# A helical minibinder against a Bradyrhizobium mobilization protein

The binder covered a helical surface of a mobilization protein from Bradyrhizobium: a long hydrophobic strip, rich in leucine and edged with charged side chains. All structures and binding outcomes described here were computed, and none was measured in an assay.

The target, possibly one domain of the protein: MIKSELIRLRADPRQVAAWHRRARKNGMTLSEYIRLAAGAAAADILFGTALKDELLKVRSALNLATHVRTADMKNLRIEDALDIINDLLESM

The starting binder, 67 residues long: DEIAAIIERVKREAESVRTPDDFVNFLLSVVSEVERRIDDGEDPRDVVVALVVAAVEGRRRLRESSR

Co-folded model of the target and the binder:
């Protein structure tokens, strides 16, 4: 396994000790642990951002539903919102 | 746990849905709560379940009221 790039970090000694303990508990090197944790954190941030964007779309569809006058149009906007919610479920 | 408590509360609140307007307002309130909890740092994957439950239970209740 060959890595071509070196990253240097300054960190609180107590934090580094905690990272060492976690890496050892999971049978991995400190470098492997840090790379895994960074990847996981990025995925969580991206999901949270994507979810908030989808919630805005749900809110928009529901707000339109409050402004339409016919039951058919109101149900259409509700179905738009439910479709977005269902897509969120499928992305999980 | 907290997720189970939220789900139970949402299921209870869904029982008040009678009309499409009720359903819209119910869903808007759940969206607002989910947004607030995400902003407060709760795990988005856990909190979004409340919205899914609200959609499922609210739709069921709305269909029952139309019979």
């Amino acid at each position: 396994m060959i890595k071509s790039e070196l990253i240097r970090l300054r960190a609180d000694p107590r934090q580094v000790a905690a990272w060492h303990r976690r890496a050892r508990k999971n049978g991995m090197t400190l470098s492997e642990y840090i790379r895994l944790a960074a990847g996981a954190a990025a995925a969580d941030i991206l999901f949270g951002t994507a979810l908030k964007d989808e919630l805005l779309k749900v809110r928009s569809a529901l707000n339109l539903a409050t402004h339409v006058r016919t039951a058919d149009m109101k149900n259409l906007r509700i179905e738009d919102a439910l479709d977005i919610i269902n897509d969120l479920l499928e992305s999980m | 746990d907290e997720i189970a408590a939220i789900i139970e509360r949402v299921k209870r609140e869904a029982e008040s849905v009678r009309t499409p307007d009720d359903f819209v307002n119910f869903l808007l309130s759940v969206v607002s709560e989910v947004e607030r909890r995400i902003d407060d740092g709760e795990d988005p994957r856990d909190v979004v379940v409340a919205l899914v439950v609200a959609a499922v239970e609210g739709r069921r209740r709305l269909r029952e009221s139309s019979r």

The binder's second helix ran from target K74 past L62 and R59 to K52, and its third returned from target F47 past L89 to E79. Each mutant was made from, and compared with, the best design so far, called the template. Substitution positions always refer to the binder.

## The charged rim

The first mutant changed D to W at position 21, where the aspartate had lain against target K74 in a salt bridge. Binding was predicted to weaken greatly, and the binder could not be placed reliably. Tryptophan cannot form that salt bridge, and its bulk may also have been hard to accommodate.

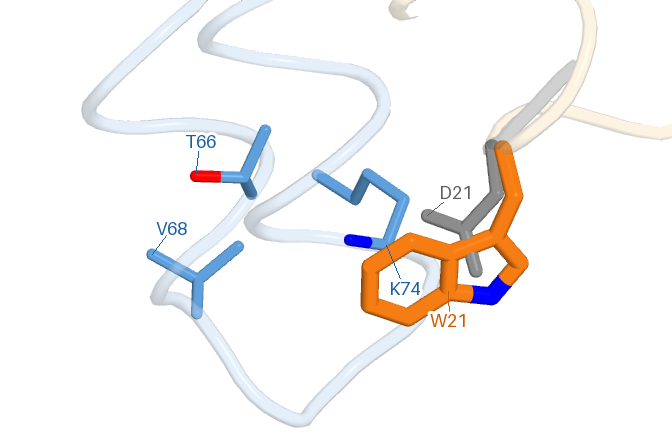
D to W at position 21, overlaid on the template's pose, with the old side chain gray, the new one orange and target T66, V68 and K74 blue. The close-ups each come from a single predicted structure, whose polar contacts are dashed; a bond that most other predictions lack is treated as absent in the text.

Next came S to A at position 32, whose hydroxyl had hydrogen-bonded to target R59. Predicted binding was essentially unchanged, and the template was kept. Alanine only grazed the arginine, so the hydrogen bond seemed dispensable, perhaps because binder E35 also engaged that residue.

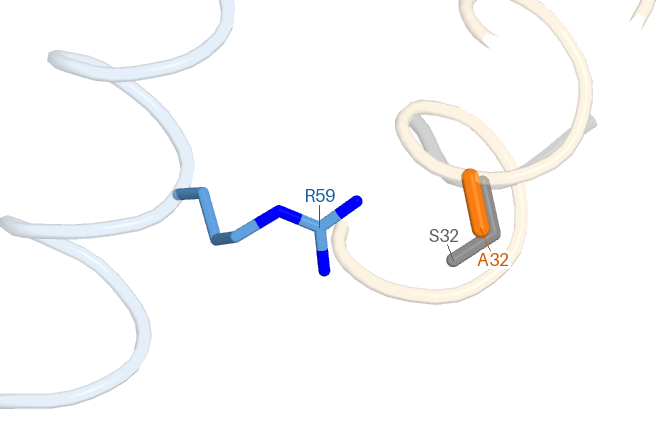
S to A at position 32, beside target R59.

The binder's own R59 formed a salt bridge with target E79. Changing R to N at position 59 made little difference to predicted binding and was not retained. Asparagine rested against target L82 instead; either this compensated, or the original ion pair had contributed little.

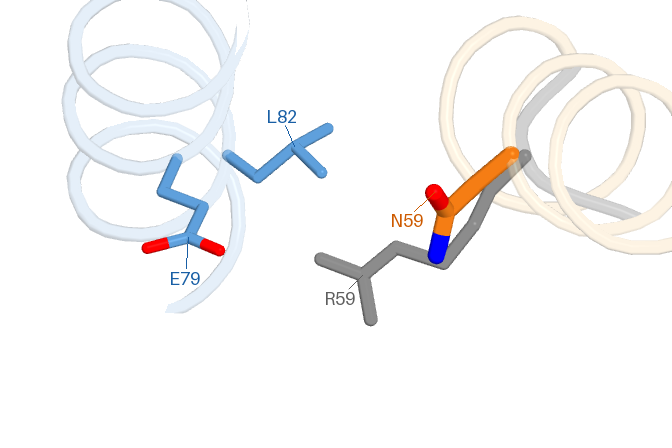
R to N at position 59, with target E79 and L82.

One mutant combined V to A at position 31, E to D at position 35 and D to N at position 39. The valine had brushed target L55, V58, R59 and L62; the glutamate had touched target L55 and paired with R59; the aspartate had paired with target K52. The combination was predicted to weaken binding sharply, leaving no dependable pose. Shortening one acid and neutralizing the other plausibly compromised both salt bridges, though the smaller side chain at 31 could also have mattered.

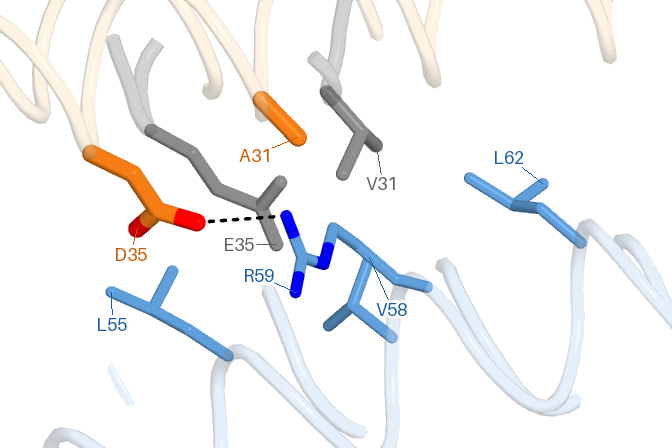
E to D at position 35 and V to A at position 31, with target L55, V58, R59 and L62.

## Around target L62 and along the second helix

V to A at position 24 trimmed a side chain that had contacted target L62, A65 and I78. This was predicted to strengthen binding, and the mutant became the template. Alanine kept only the I78 contact. Elsewhere, binder A55 left target I85, and binder D43 came near the like-charged target D44. These contacts did not explain the gain; possibly valine had been too bulky where the helices met.

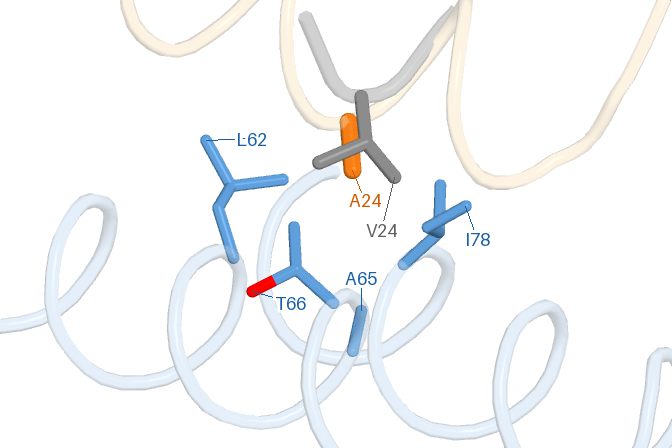
V to A at position 24, among target L62, A65, T66 and I78.

On that template, L to F at position 28 replaced a leucine lying against target R59 and L62. Predicted binding became much weaker. The ring touched the same residues, and binder A55 regained target I85, but binder S32 lost its hydrogen bond to target R59. Since that bond had earlier seemed dispensable, a poor fit of the rigid ring was the likelier cause.

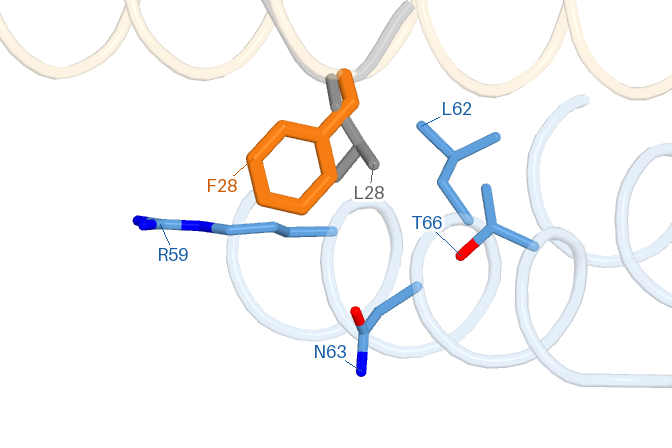
L to F at position 28, with target R59, L62, N63 and T66.

The next mutant carried L to F at position 27, S to P at position 32 and R to K at position 45. The leucine had touched target L62, the serine had bonded to target R59, and the arginine had paired with target D44 while touching F47 and M92. Together they were predicted to weaken binding greatly. Lysine preserved the arginine's contacts and phenylalanine added target I85, but proline made no lasting contact, and binder F23, A24 and V48 each lost a hydrophobic partner. Proline, which lacks a backbone amide hydrogen, may have distorted the helix.

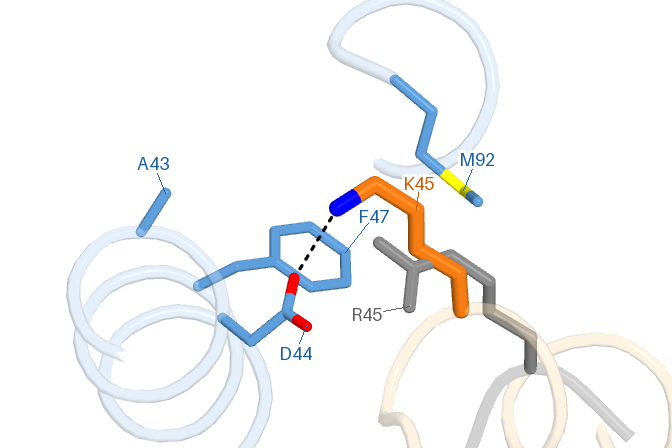
R to K at position 45, near target D44, F47 and M92.

P to Q at position 20 came with L to F at position 28 and D to N at position 39, altering the respective partners of target K74, of R59 and L62, and of K52. The prediction was for far weaker binding. Glutamine hydrogen-bonded to the backbone of target A71, phenylalanine kept the leucine's partners, and asparagine reduced the K52 salt bridge to a hydrogen bond. The phenylalanine, unfavorable alone, could have accounted for the result.

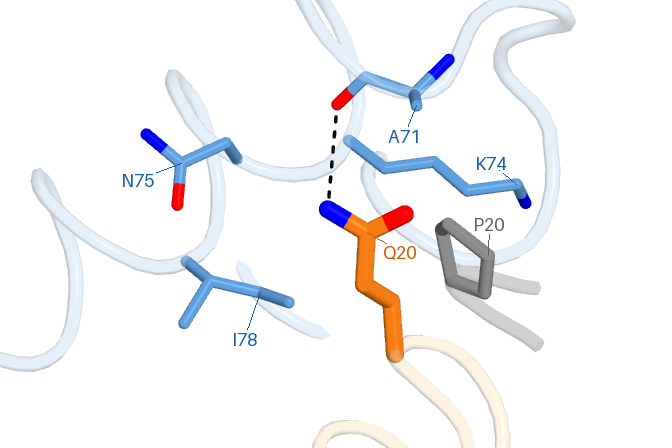
P to Q at position 20, with target A71, K74, N75 and I78.

Another mutant joined A to Q at position 24, L to F at position 28 and D to P at position 39. The old residues had met target I78, target R59 and L62, and target K52, respectively. Modelled binding weakened severely, with no trustworthy placement. Crowding at 24 and 28 and a helical proline in place of a salt bridge were all plausible causes.

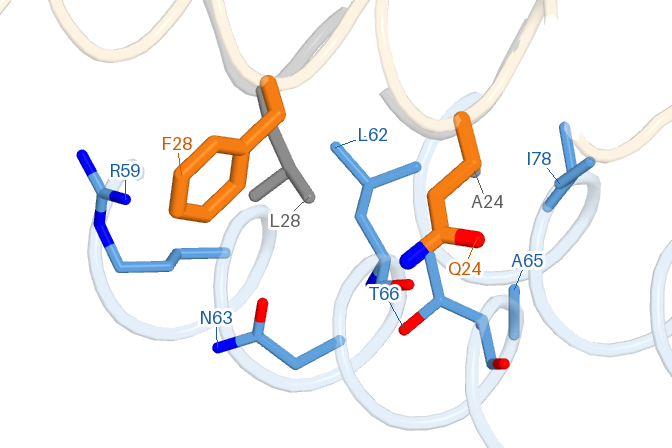
L to F at position 28 and A to Q at position 24, overlaid on the template's pose near target R59, L62 and I78.

A to G at position 24, E to F at position 35 and D to E at position 39 together changed the residues contacting target I78, L55, R59 and K52. These were predicted to weaken binding greatly, and the pose was uncertain. Phenylalanine could not replace the glutamate's charge opposite target R59, and glycine tends to loosen helices, so either may have contributed.

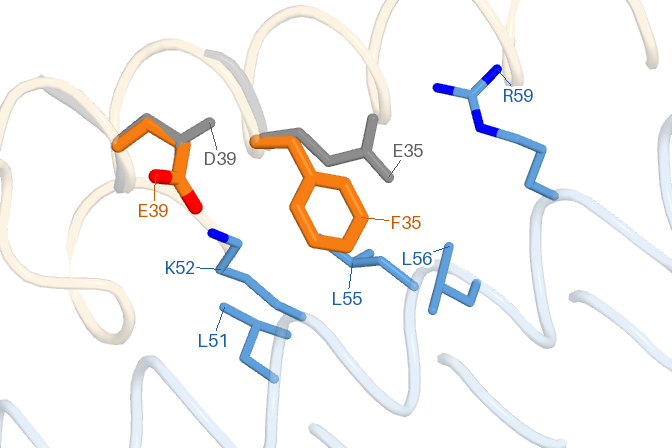
E to F at position 35 and D to E at position 39, overlaid on the template's pose near target K52, L55 and R59.

Then came N to D at position 25, L to Q at position 27 and L to F at position 28. The asparagine had only skimmed target T66, whereas both leucines had covered target L62, the second also touching R59. Predicted binding weakened steeply, and no convincing complex emerged. A polar amide on the hydrophobic strip may have compounded the effect of the phenylalanine.

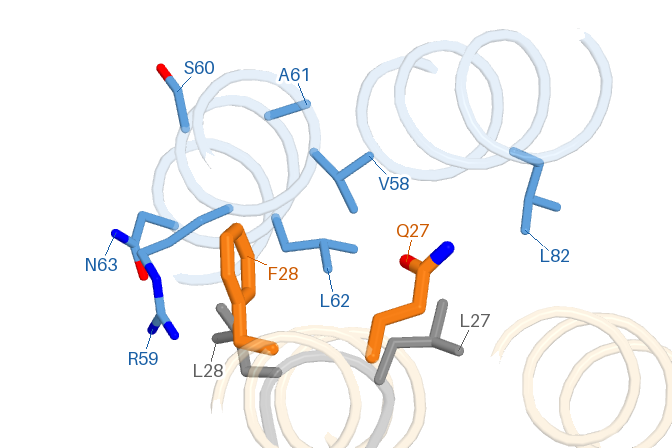
L to F at position 28 and L to Q at position 27, overlaid on the template's pose near target R59, L62 and L82.

## Target F47 and the stretch from I78 to M92

R to F at position 45 removed the arginine that had paired with target D44 and lain against F47 and M92. The substitution was predicted to weaken binding. The ring touched only M92, while binder P44 lost target F47 and binder V31 lost target L55. This site apparently preferred a flexible, positively charged side chain to a purely hydrophobic one.

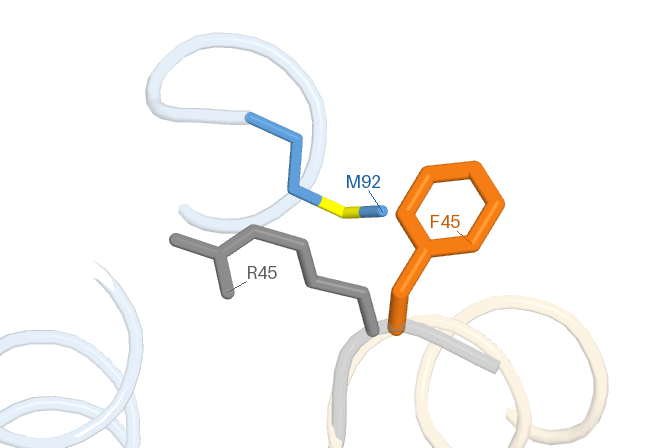
R to F at position 45 beside target M92, with the template overlaid on the mutant's pose.

F to W at position 23, L to F at position 27 and E to V at position 35 were made together. The original residues had engaged target I78 and L82, target L62, and target L55 and R59, respectively. Binding was computed to be far weaker, without a reliable pose. Enlarging two hydrophobic residues while removing a salt bridge offered several explanations that could not be separated.

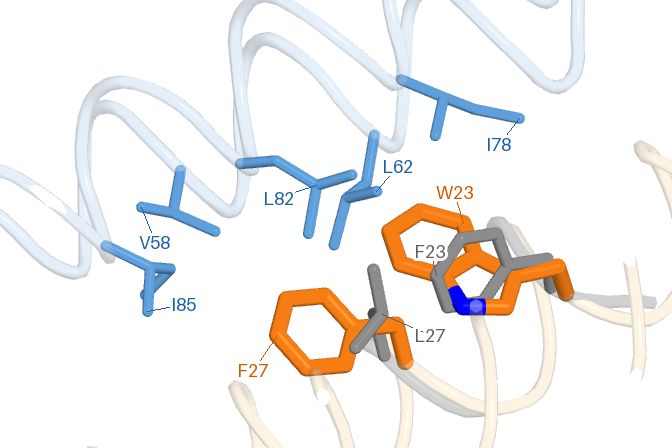
F to W at position 23 and L to F at position 27, with target L62, I78, L82 and I85.

The following mutant combined F to I at position 23, S to D at position 32 and V to A at position 52. The phenylalanine had touched target I78 and L82, the serine target R59, and the valine target L89. This set was predicted to strengthen binding, and all three joined A24 in the template. Aspartate formed a salt bridge with target R59, isoleucine kept I78 and alanine kept L89. Binder L27 and R59 now reached target L82, the latter also pairing with target D83, although binder E35 left target L55 and binder R45 left target M92. Better charge pairing and reduced bulk may both have helped, but no substitution was tested alone.

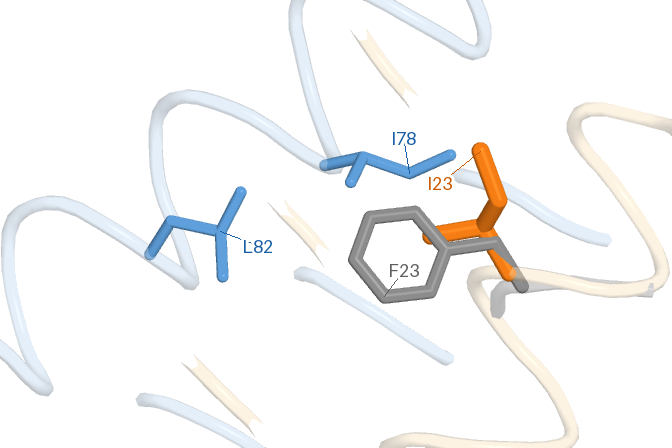
F to I at position 23, with target I78 and L82.

## The outer helix and the ends of the interface

I to F at position 7 altered a first-helix residue with no persistent target contact. Predicted binding weakened. The phenylalanine made no such contact either, so any effect was presumably indirect, perhaps through the binder's own packing.

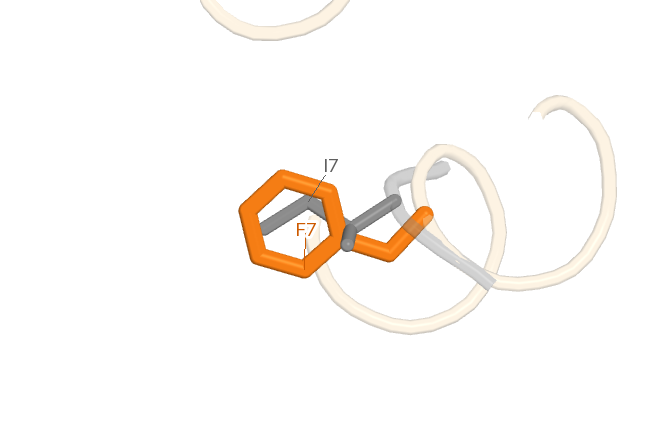
I to F at position 7, with no target residue close enough to show.

P to W at position 20, A to H at position 24 and S to G at position 66 came next. The proline had touched target A71 and K74, the alanine target I78, and the serine, faintly, target N75. They were predicted to weaken binding greatly. Tryptophan lay against target N75, I78 and E79; histidine bonded to the backbone of target L62 and touched A65, T66 and I78; glycine had no regular partner. Binder D21 and L28 lost packing contacts, suggesting that the added bulk had displaced the helix.

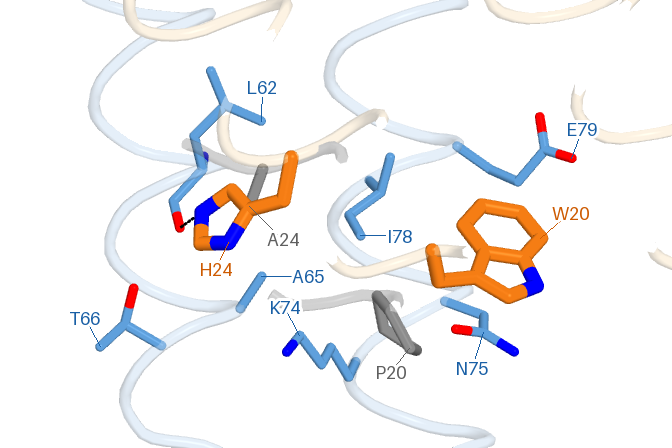
A to H at position 24 and P to W at position 20, near target L62, A65, N75 and I78.

I to L at position 38 exchanged isomers against target L51 and K52. Predicted binding stayed about level, and isoleucine was retained. Leucine made the same contacts, so the exact branching seemed unimportant there.

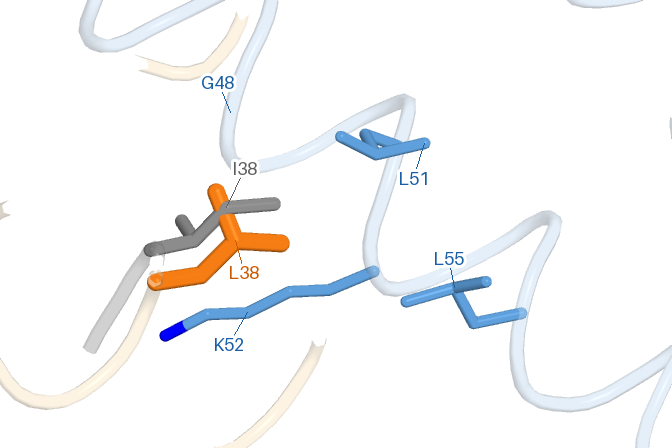
I to L at position 38, with target G48, L51, K52 and L55.

## The whole interface

The best design carried F to I at position 23, V to A at position 24, S to D at position 32 and V to A at position 52. It was predicted to bind far more strongly than the starting binder, with a confidently modelled interface.

Its sequence: DEIAAIIERVKREAESVRTPDDIANFLLSVVDEVERRIDDGEDPRDVVVALAVAAVEGRRRLRESSR

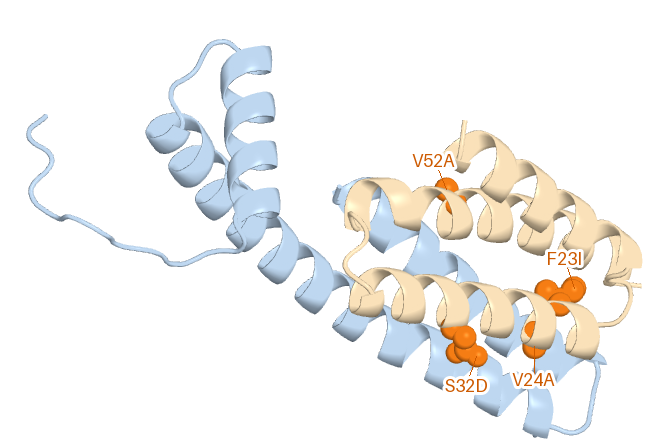
The final complex, with the target pale blue, the binder pale orange and the substituted side chains as orange spheres.

The predictions favored an aliphatic face on the target's hydrophobic strip. Binder I23 and a small A24 met target I78; binder L27 and L28 covered target L62; binder V31, V34 and I38 (or leucine) covered target L55 and L51; and binder V48, L51 and A52 reached target M92, I85 and L89.

Around that face they favored complementary charges: binder D21 against target K74, D32 and E35 against target R59, D39 against target K52, and R45 against target D44. The arginine at binder position 59 was replaceable in the starting design.

They disfavored the aromatic substitutions at positions 7, 21, 28 and 45. On the less direct evidence of combined substitutions, they also argued against bulk at 24, proline or glycine within the second helix, and loss of the acids at 35 and 39.